Shaping a nanobody against an S-protein homolog from Maleae

The binder covers a surface of strands and loops on the target, an S-protein homolog from Maleae, where acidic side chains lie beside aliphatic and aromatic ones. It is a nanobody, with three binding loops (CDR1 to CDR3) on a supporting framework. Every structure and every effect on binding described here comes from computation, with nothing measured.

Target sequence: MSDAVTVVIENYLWDQSGDSPLKVHCKSKDDDLGVHAVPLADSYEFKFHPNIFRTTLFYCSFEWPGQFHHFDIYDQGRDGGCVLDESVCLWRIQVNGPCRFNGYTGSYDLLYAWKD

Starting nanobody: QVQLQESGGGLVQAGGSLRLSCAASGSSLSKMTLGWYRQAPGKQRELVAVIVRSVTAYADSVKGRFTISRDNAKNTVYLQMDSLRPEDTAVYYCNAEARNPYAEQYWGQGTQVTVSS

Co-folded model of the target and the binder:
Amino acid sequence: MSDAVTVVIENYLWDQSGDSPLKVHCKSKDDDLGVHAVPLADSYEFKFHPNIFRTTLFYCSFEWPGQFHHFDIYDQGRDGGCVLDESVCLWRIQVNGPCRFNGYTGSYDLLYAWKD
Amino acid sequence: QVQLQESGGGLVQAGGSLRLSCAASGSSLSKMTLGWYRQAPGKQRELVAVIVRSVTAYADSVKGRFTISRDNAKNTVYLQMDSLRPEDTAVYYCNAEARNPYAEQYWGQGTQVTVSS
């Protein structure tokens, strides 16, 4: 059994949606995690065990007023040990793309483009 | 404005324990990303532990020996350090990152931890 991975998705959409929350909908091959409404500066998290073939993937949609985007929030090839090999992937959702915490620098400096 | 005050450092023998505390004033820590960093002589400051909401993560060198926690009612973050080794000797710093567009960083003054063999 591989170590569990926790993905944390923080709504960092300052000055974007007014009072409307970020809607996050994540799925994997085997699981549909449902739609989660995440208020500004709040987080949604989920935990799983990556498969032994190192192919675990969670793909998500992210929606706020006037915006609808996709991103693979966990790709085992890209994200295998996100923070200091403790298997916690910390993400901030920003307008220009999701940004992951970098355990080497101690900051959110790994910016990715939306998949759309 | 957030001000951070560390305490709990000192001299301890290898295998011993220390609990570091970091008390905040000026603003609540409850929504912030909180961490402990350390800097040994001649080395760069490195991340030791981070806590974001209910999720914790640790540097590989301290995994299983150190535990980060927080008490939002006391506006304080802790680092429980068990099974200490001489290589854990460093100045330990508390860090808080504000959840705002500027990602403002607040640092404590540091507290010395010295582990003798």

Residues are numbered sequentially along each chain, without an antibody numbering scheme. Each step makes swaps in the binder and is compared with the best design so far.

1. What does p.Tyr58Trp do in CDR2, where the tyrosine only grazes target Leu84 and Glu86? It is predicted to be harmless, with no real gain, and is not kept. Tryptophan just brushes Leu84, so the larger ring probably finds little extra surface to cover.

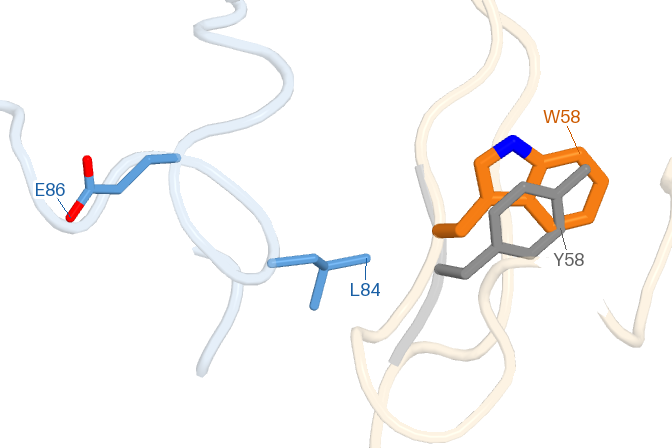
The swap p.Tyr58Trp near target Leu84 and Glu86, with the old side chain gray, the new one orange and target residues blue, as in all close-ups. These views use one predicted model apiece and draw its polar contacts as dashes; some don't hold up in repeat predictions, and the text doesn't count them.

2. How do p.Val52Leu and p.Val55Arg fare together in CDR2, where Val52 rests on target Leu90 and Val55 on target Val8 and Val88? The design is less likely to bind, by the model, and is dropped. No reliable placement emerges. A long, charged arginine may suit this nonpolar patch poorly, but either swap could be responsible.

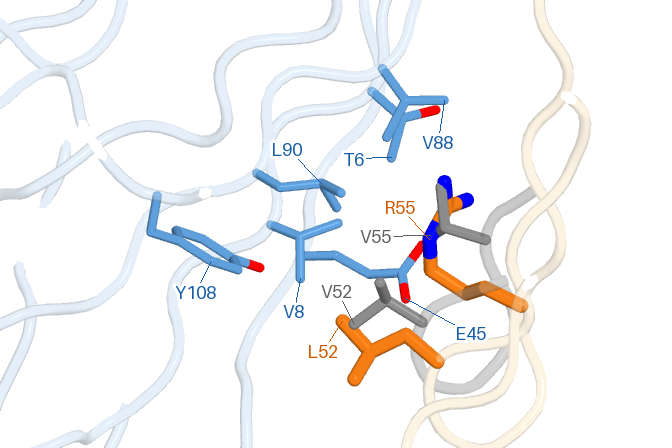
The swaps p.Val52Leu and p.Val55Arg near target Val8, Val88 and Leu90.

3. What comes of p.Ala57Pro in CDR2 with p.Arg99Gln in CDR3? Ala57 lies against target Val83 and Glu86, while Arg99 contacts target Glu10 and Ala41, with a salt bridge to the first and a hydrogen bond to the backbone of the second. The pair is predicted to be helpful, and both swaps carry forward. Gln99 hydrogen-bonds to Glu10, and Pro57 skims target Leu84 and Phe101. The binder shifts, bringing its Val50 and Val52 onto Phe101 and its Arg53 into a salt bridge with Glu10, while its Tyr37 and Leu47 lose contacts. The new seating may explain the gain, which belongs to neither swap alone.

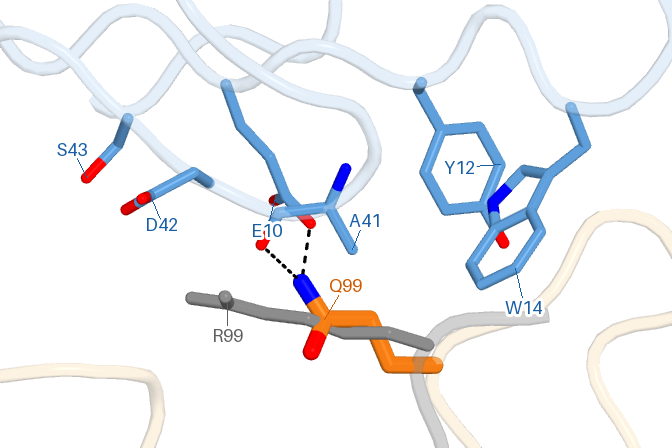
The swap p.Arg99Gln near target Glu10, Tyr12 and Ala41.

4. What happens with p.Gln99Val and p.Asn100Trp in CDR3, where Gln99 hydrogen-bonds to target Glu10 and the backbone of Asn100 to target Tyr12? This version is predicted to bind more weakly and is set aside. The model cannot place it with confidence. Valine cannot make glutamine's side-chain bond, and tryptophan adds bulk, but their effects are not separable.

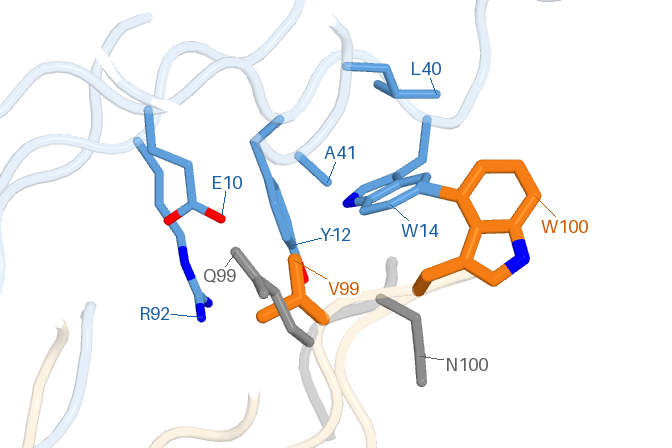
The swaps p.Gln99Val and p.Asn100Trp near target Glu10, Tyr12 and Trp14.

5. Where does p.Val52Phe lead, given that this valine now touches target Leu90, Phe101 and Tyr108? The design is about as likely to bind, by the model, so valine stays. The ring settles on target Val8 and Glu10 as the binder moves. Binder Thr33, Tyr37 and Leu47 gain contacts while Arg53 loses its salt bridge, a trade that seems to even out.

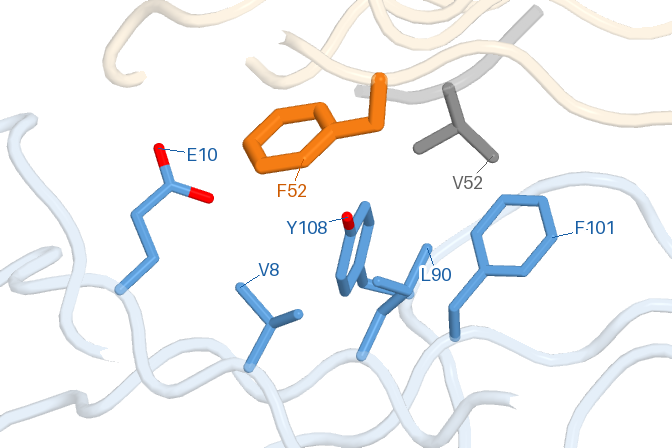
The swap p.Val52Phe among target Val8, Glu10, Leu90 and Phe101.

6. What about p.Arg53Phe in CDR2, replacing an arginine that touches target Val8, pairs with Glu10 and hydrogen-bonds to Ser43? The result is predicted to bind more tightly and becomes the best design so far. Phenylalanine lies across target Glu10, Asp42 and Ser43. The binder shifts again, gaining a hydrogen bond from its Ser54 to target Glu45 while its Val50 and Val52 leave target Phe101. A flat ring covering these strands may be worth more than a flexible charge.

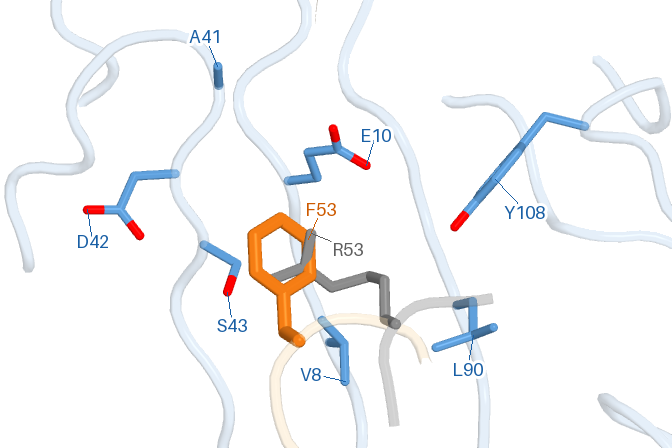
The swap p.Arg53Phe near target Glu10, Asp42 and Ser43.

7. How does p.Gln99Trp compare, now that the glutamine hydrogen-bonds to the backbone of target Ala41? It is predicted to be harmless but no improvement, and Gln99 remains. Tryptophan leans on target Glu10, Tyr12 and Ala41, so added packing perhaps offsets the lost bond.

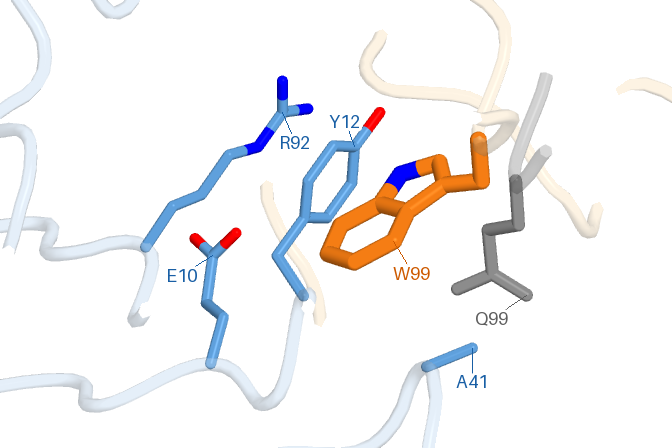
The swap p.Gln99Trp near target Glu10, Tyr12 and Ala41.

8. What does one extra carbon do in p.Val55Ile, where valine nestles against target Thr6, Val8 and Val88? The swap is predicted to be harmful and is discarded. Isoleucine holds only Val88, and neighboring binder Ser54 loses its bond to target Glu45. The site appears to have little spare room.

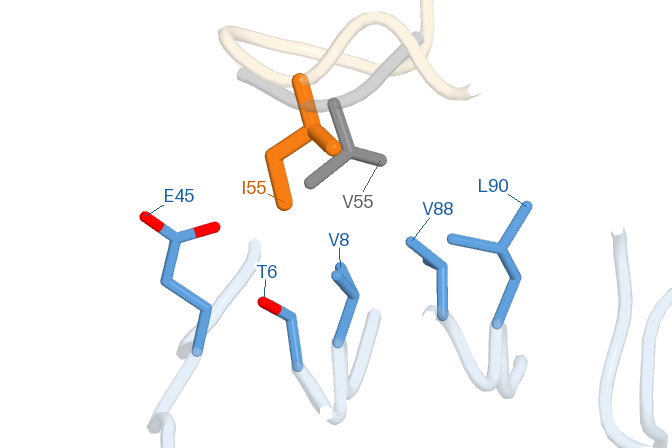
The swap p.Val55Ile near target Thr6, Val8 and Val88.

9. What follows from p.Phe53Lys, which puts a positive charge where the ring covers target Glu10, Asp42 and Ser43? By the model, the design is less likely to bind, so Phe53 stays. Lysine touches Glu10 and Ser43 and bonds to the backbone of target Ala41, but forms no salt bridge. New binder contacts with target Glu86 apparently fail to repay the loss of the ring.

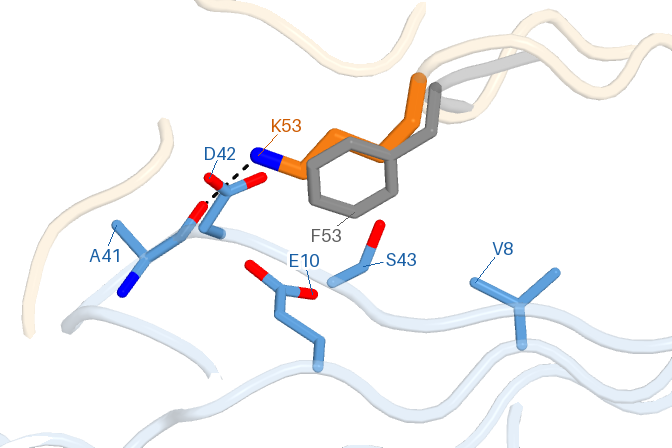
The swap p.Phe53Lys near target Glu10, Ala41, Asp42 and Ser43.

10. How does p.Pro57Phe play out, with the proline now resting on target Leu84 and Val88? It is predicted to bind more weakly and is not adopted. The ring reaches target Val83, Leu84, Phe101 and Gly103, but the binder moves, and its Leu47 leaves Phe101 while its Glu97 parts from target Arg92. Bulk here may lever the interface into a poorer arrangement.

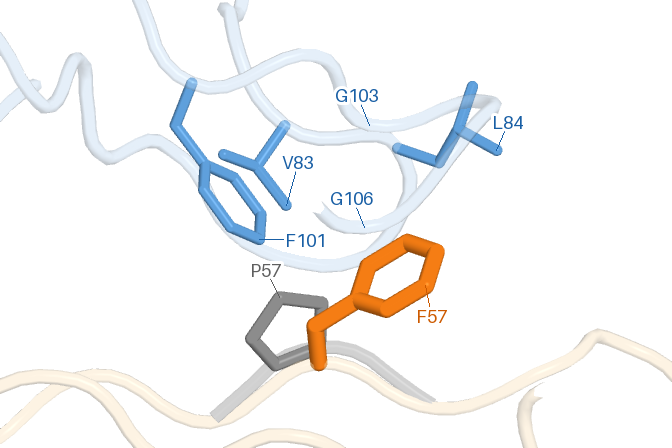
The swap p.Pro57Phe near target Val83, Leu84 and Phe101, with the old binder laid onto the new pose.

11. What of p.Val55Tyr with p.Asn100Tyr, where Val55 touches target Thr6, Val8 and Val88 and the Asn100 backbone bonds to target Tyr12? The combination is predicted to be harmful and is left behind. Tyr55 meets target Val8, Val88 and Leu90 and bonds to Glu45, while Tyr100 lies on target Trp14 and Ala41. The binder shifts, however, pulling its Phe53 off target Asp42 and Ser43. That may be the cost, and either tyrosine could cause it.

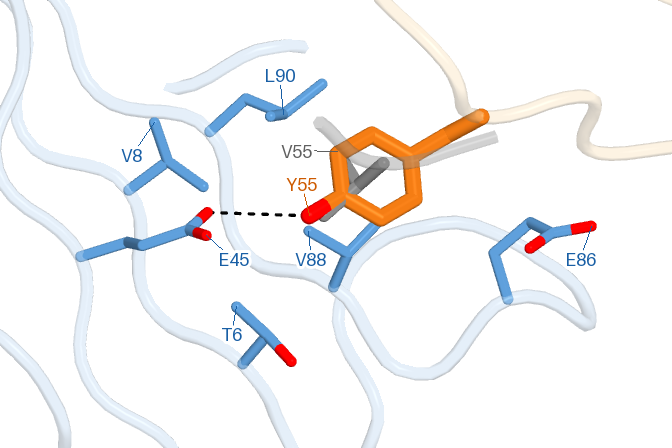
The swap p.Val55Tyr near target Val8, Glu45, Val88 and Leu90.

12. What happens when p.Phe53Ile joins p.Asn100Arg, changing the ring over target Glu10, Asp42 and Ser43 and the residue whose backbone bonds to target Tyr12? The design is far less likely to bind, by the model, and neither swap survives. Arg100 keeps the backbone bond, Ile53 misses Asp42, and binder Leu47 leaves target Phe101. These modest changes do not explain so large a drop.

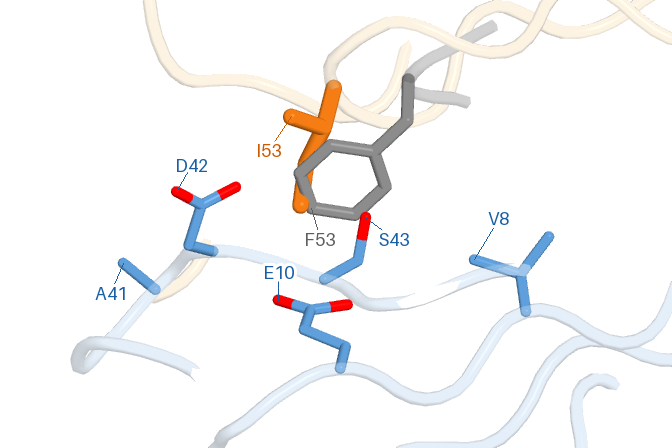
The swap p.Phe53Ile, made alongside p.Asn100Arg, near target Glu10, Asp42 and Ser43.

13. How does the small, polar side chain of p.Phe53Asn compare with the ring on target Glu10, Asp42 and Ser43? The variant is predicted to bind more weakly, and phenylalanine is retained. Asparagine hydrogen-bonds to Ser43, and binder Gln99 to Glu10, but these bonds probably cannot replace the ring's broad coverage.

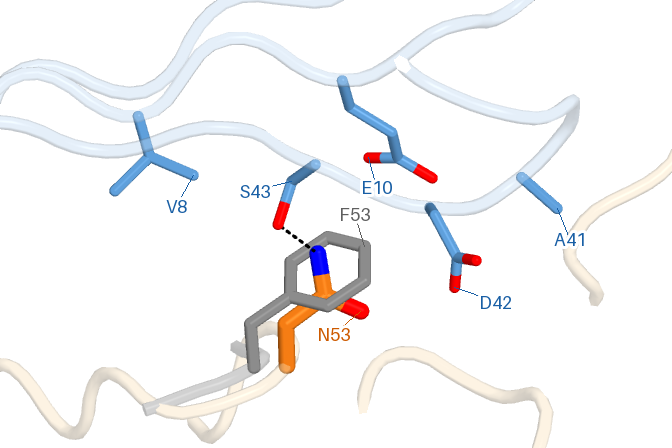
The swap p.Phe53Asn near target Glu10, Asp42 and Ser43.

14. What is the effect of p.Tyr102Glu, at a CDR3 position with no lasting target contact? It is predicted to be harmless, without benefit, and is not carried forward. Glutamate finds no steady partner either, which likely explains the indifference.

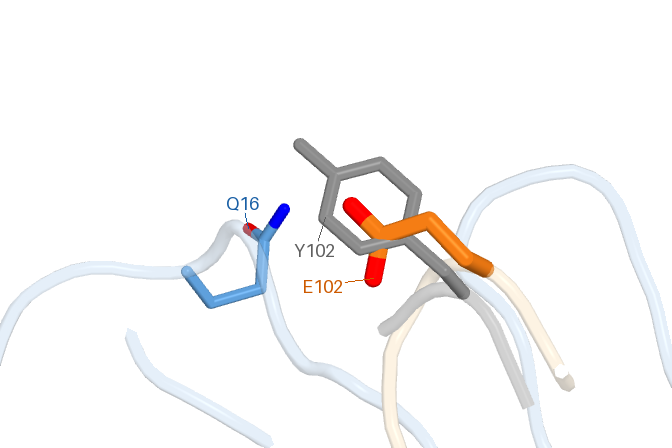
The swap p.Tyr102Glu with target Gln16.

15. What does p.Ser54Trp bring to CDR2, where serine hydrogen-bonds to target Glu45? The model rates the design less likely to bind, so serine stays. Trp54 also bonds to Glu45 and presses against it, but binder Val55 loses target Val8. The large ring may disturb its neighbor's fit.

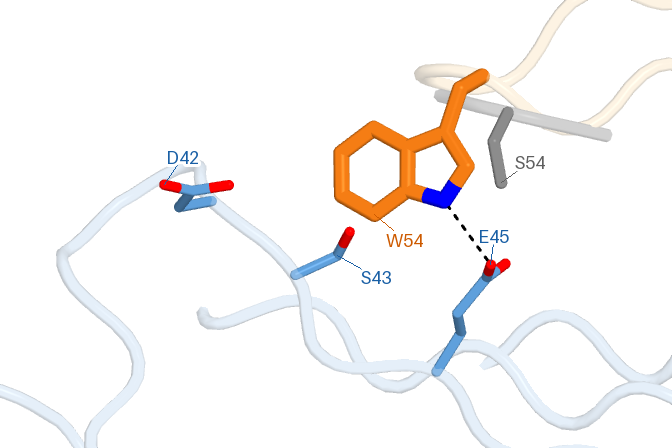
The swap p.Ser54Trp near target Asp42, Ser43 and Glu45.

16. What difference does a hydroxyl make in p.Phe53Tyr, on the ring spanning target Glu10, Asp42 and Ser43? The swap is predicted to be harmful and is rejected. Tyrosine keeps all three contacts and adds hydrogen bonds to Glu10 and the backbone of target Ala41, so the contacts do not account for the result. Stripping water from the hydroxyl may cost more than those bonds return.

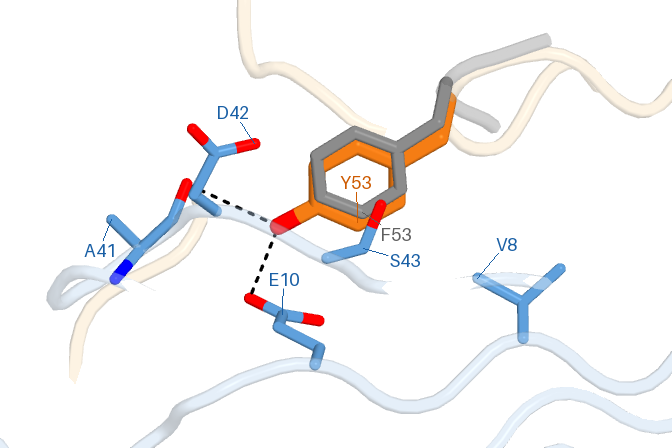
The swap p.Phe53Tyr near target Glu10, Ala41, Asp42 and Ser43.

17. How does p.Phe53Ile behave alone, in place of the ring on target Glu10, Asp42 and Ser43? This design is predicted to bind more weakly and is not kept. Isoleucine touches only target Val8, and binder Leu47 and Val55 each lose a contact, so being nonpolar seems insufficient without the flat shape. The drop is smaller than in step 12, suggesting that p.Asn100Arg added harm there.

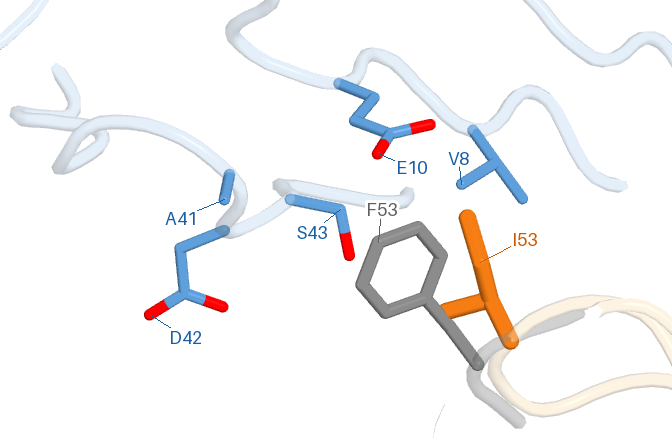
The swap p.Phe53Ile near target Val8, Glu10, Asp42 and Ser43.

18. What comes of p.Glu97Val in CDR3, where glutamate forms a salt bridge with target Arg92? The design is far more likely to bind, by the model, and becomes the best design so far. Valine sits against target Tyr108. Binder Thr33 in CDR1 now touches target Phe101 and Tyr108 and hydrogen-bonds to the latter, although binder Leu47 leaves Phe101. Removing a charge beside these aromatic rings plausibly lets the surfaces close together.

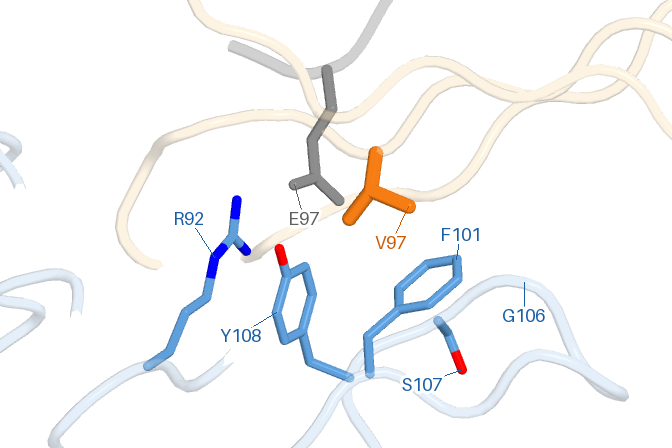
The swap p.Glu97Val near target Arg92, Phe101 and Tyr108.

19. How do p.Val52Phe and p.Gln99Arg act together, with Val52 on target Leu90 and Gln99 bonded to target Glu10 and the Ala41 backbone? The pair is predicted to be very harmful, and both swaps are dropped. Phe52 touches target Val8, Glu10 and Leu90, while Arg99 pairs with Glu10 and keeps the Ala41 bond. Binder Phe53 loses target Asp42, and Ser54 loses target Glu45. The two larger residues may crowd around Glu10. Phe52 was tolerated in step 5, but in a different background, so the blame remains unassigned.

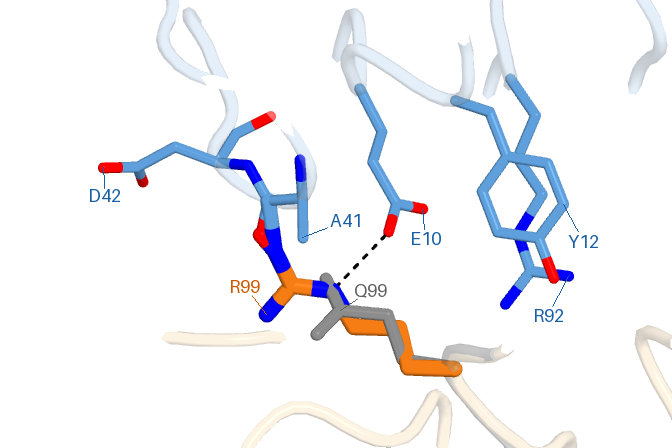
The swap p.Gln99Arg near target Glu10, Ala41 and Asp42.

The best design overall comes from step 18 and carries p.Arg53Phe, p.Ala57Pro, p.Glu97Val and p.Arg99Gln. It has a confidently modelled interface and is predicted to bind far more tightly than the starting nanobody.

Final nanobody: QVQLQESGGGLVQAGGSLRLSCAASGSSLSKMTLGWYRQAPGKQRELVAVIVFSVTPYADSVKGRFTISRDNAKNTVYLQMDSLRPEDTAVYYCNAVAQNPYAEQYWGQGTQVTVSS

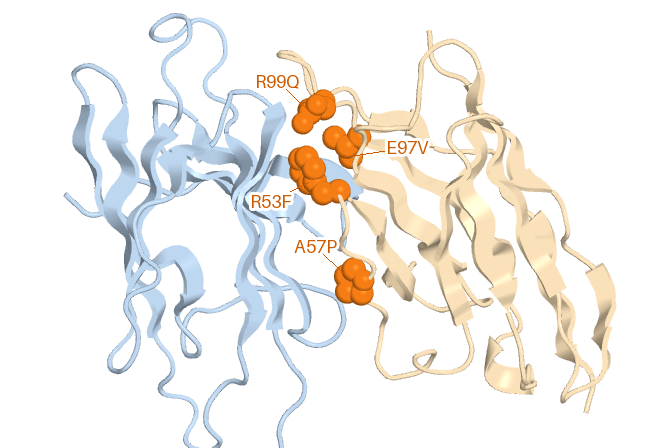
The final complex, with the target pale blue, the binder pale orange and side chains that differ from the start as orange spheres.

What does this target want from a binder? The predictions favor a small nonpolar residue at binder position 97, which joins Thr33 against target Tyr108, and phenylalanine at 53, lying over target Glu10, Asp42 and Ser43. Around that ring they favor compact side chains: Val52 on target Leu90, Ser54 bonded to Glu45, Val55 on Thr6 and Val8, and Pro57 on Leu84 and Val88. Binder Leu47 and Val50 help cover Leu84. In CDR3, Gln99 bonds to target Glu10 and Ala41, though tryptophan did as well there when tried, while the Asn100 backbone holds target Tyr12 and Pro101 rests on Trp14.

The predictions argue against extra bulk at binder positions 54, 55 and 57, and against every tested alternative to Phe53, even tyrosine. Larger residues at 100 fared poorly too, though only ever in pairs. On this surface, close shape matching appears to count for more in the model than added salt bridges or hydrogen bonds.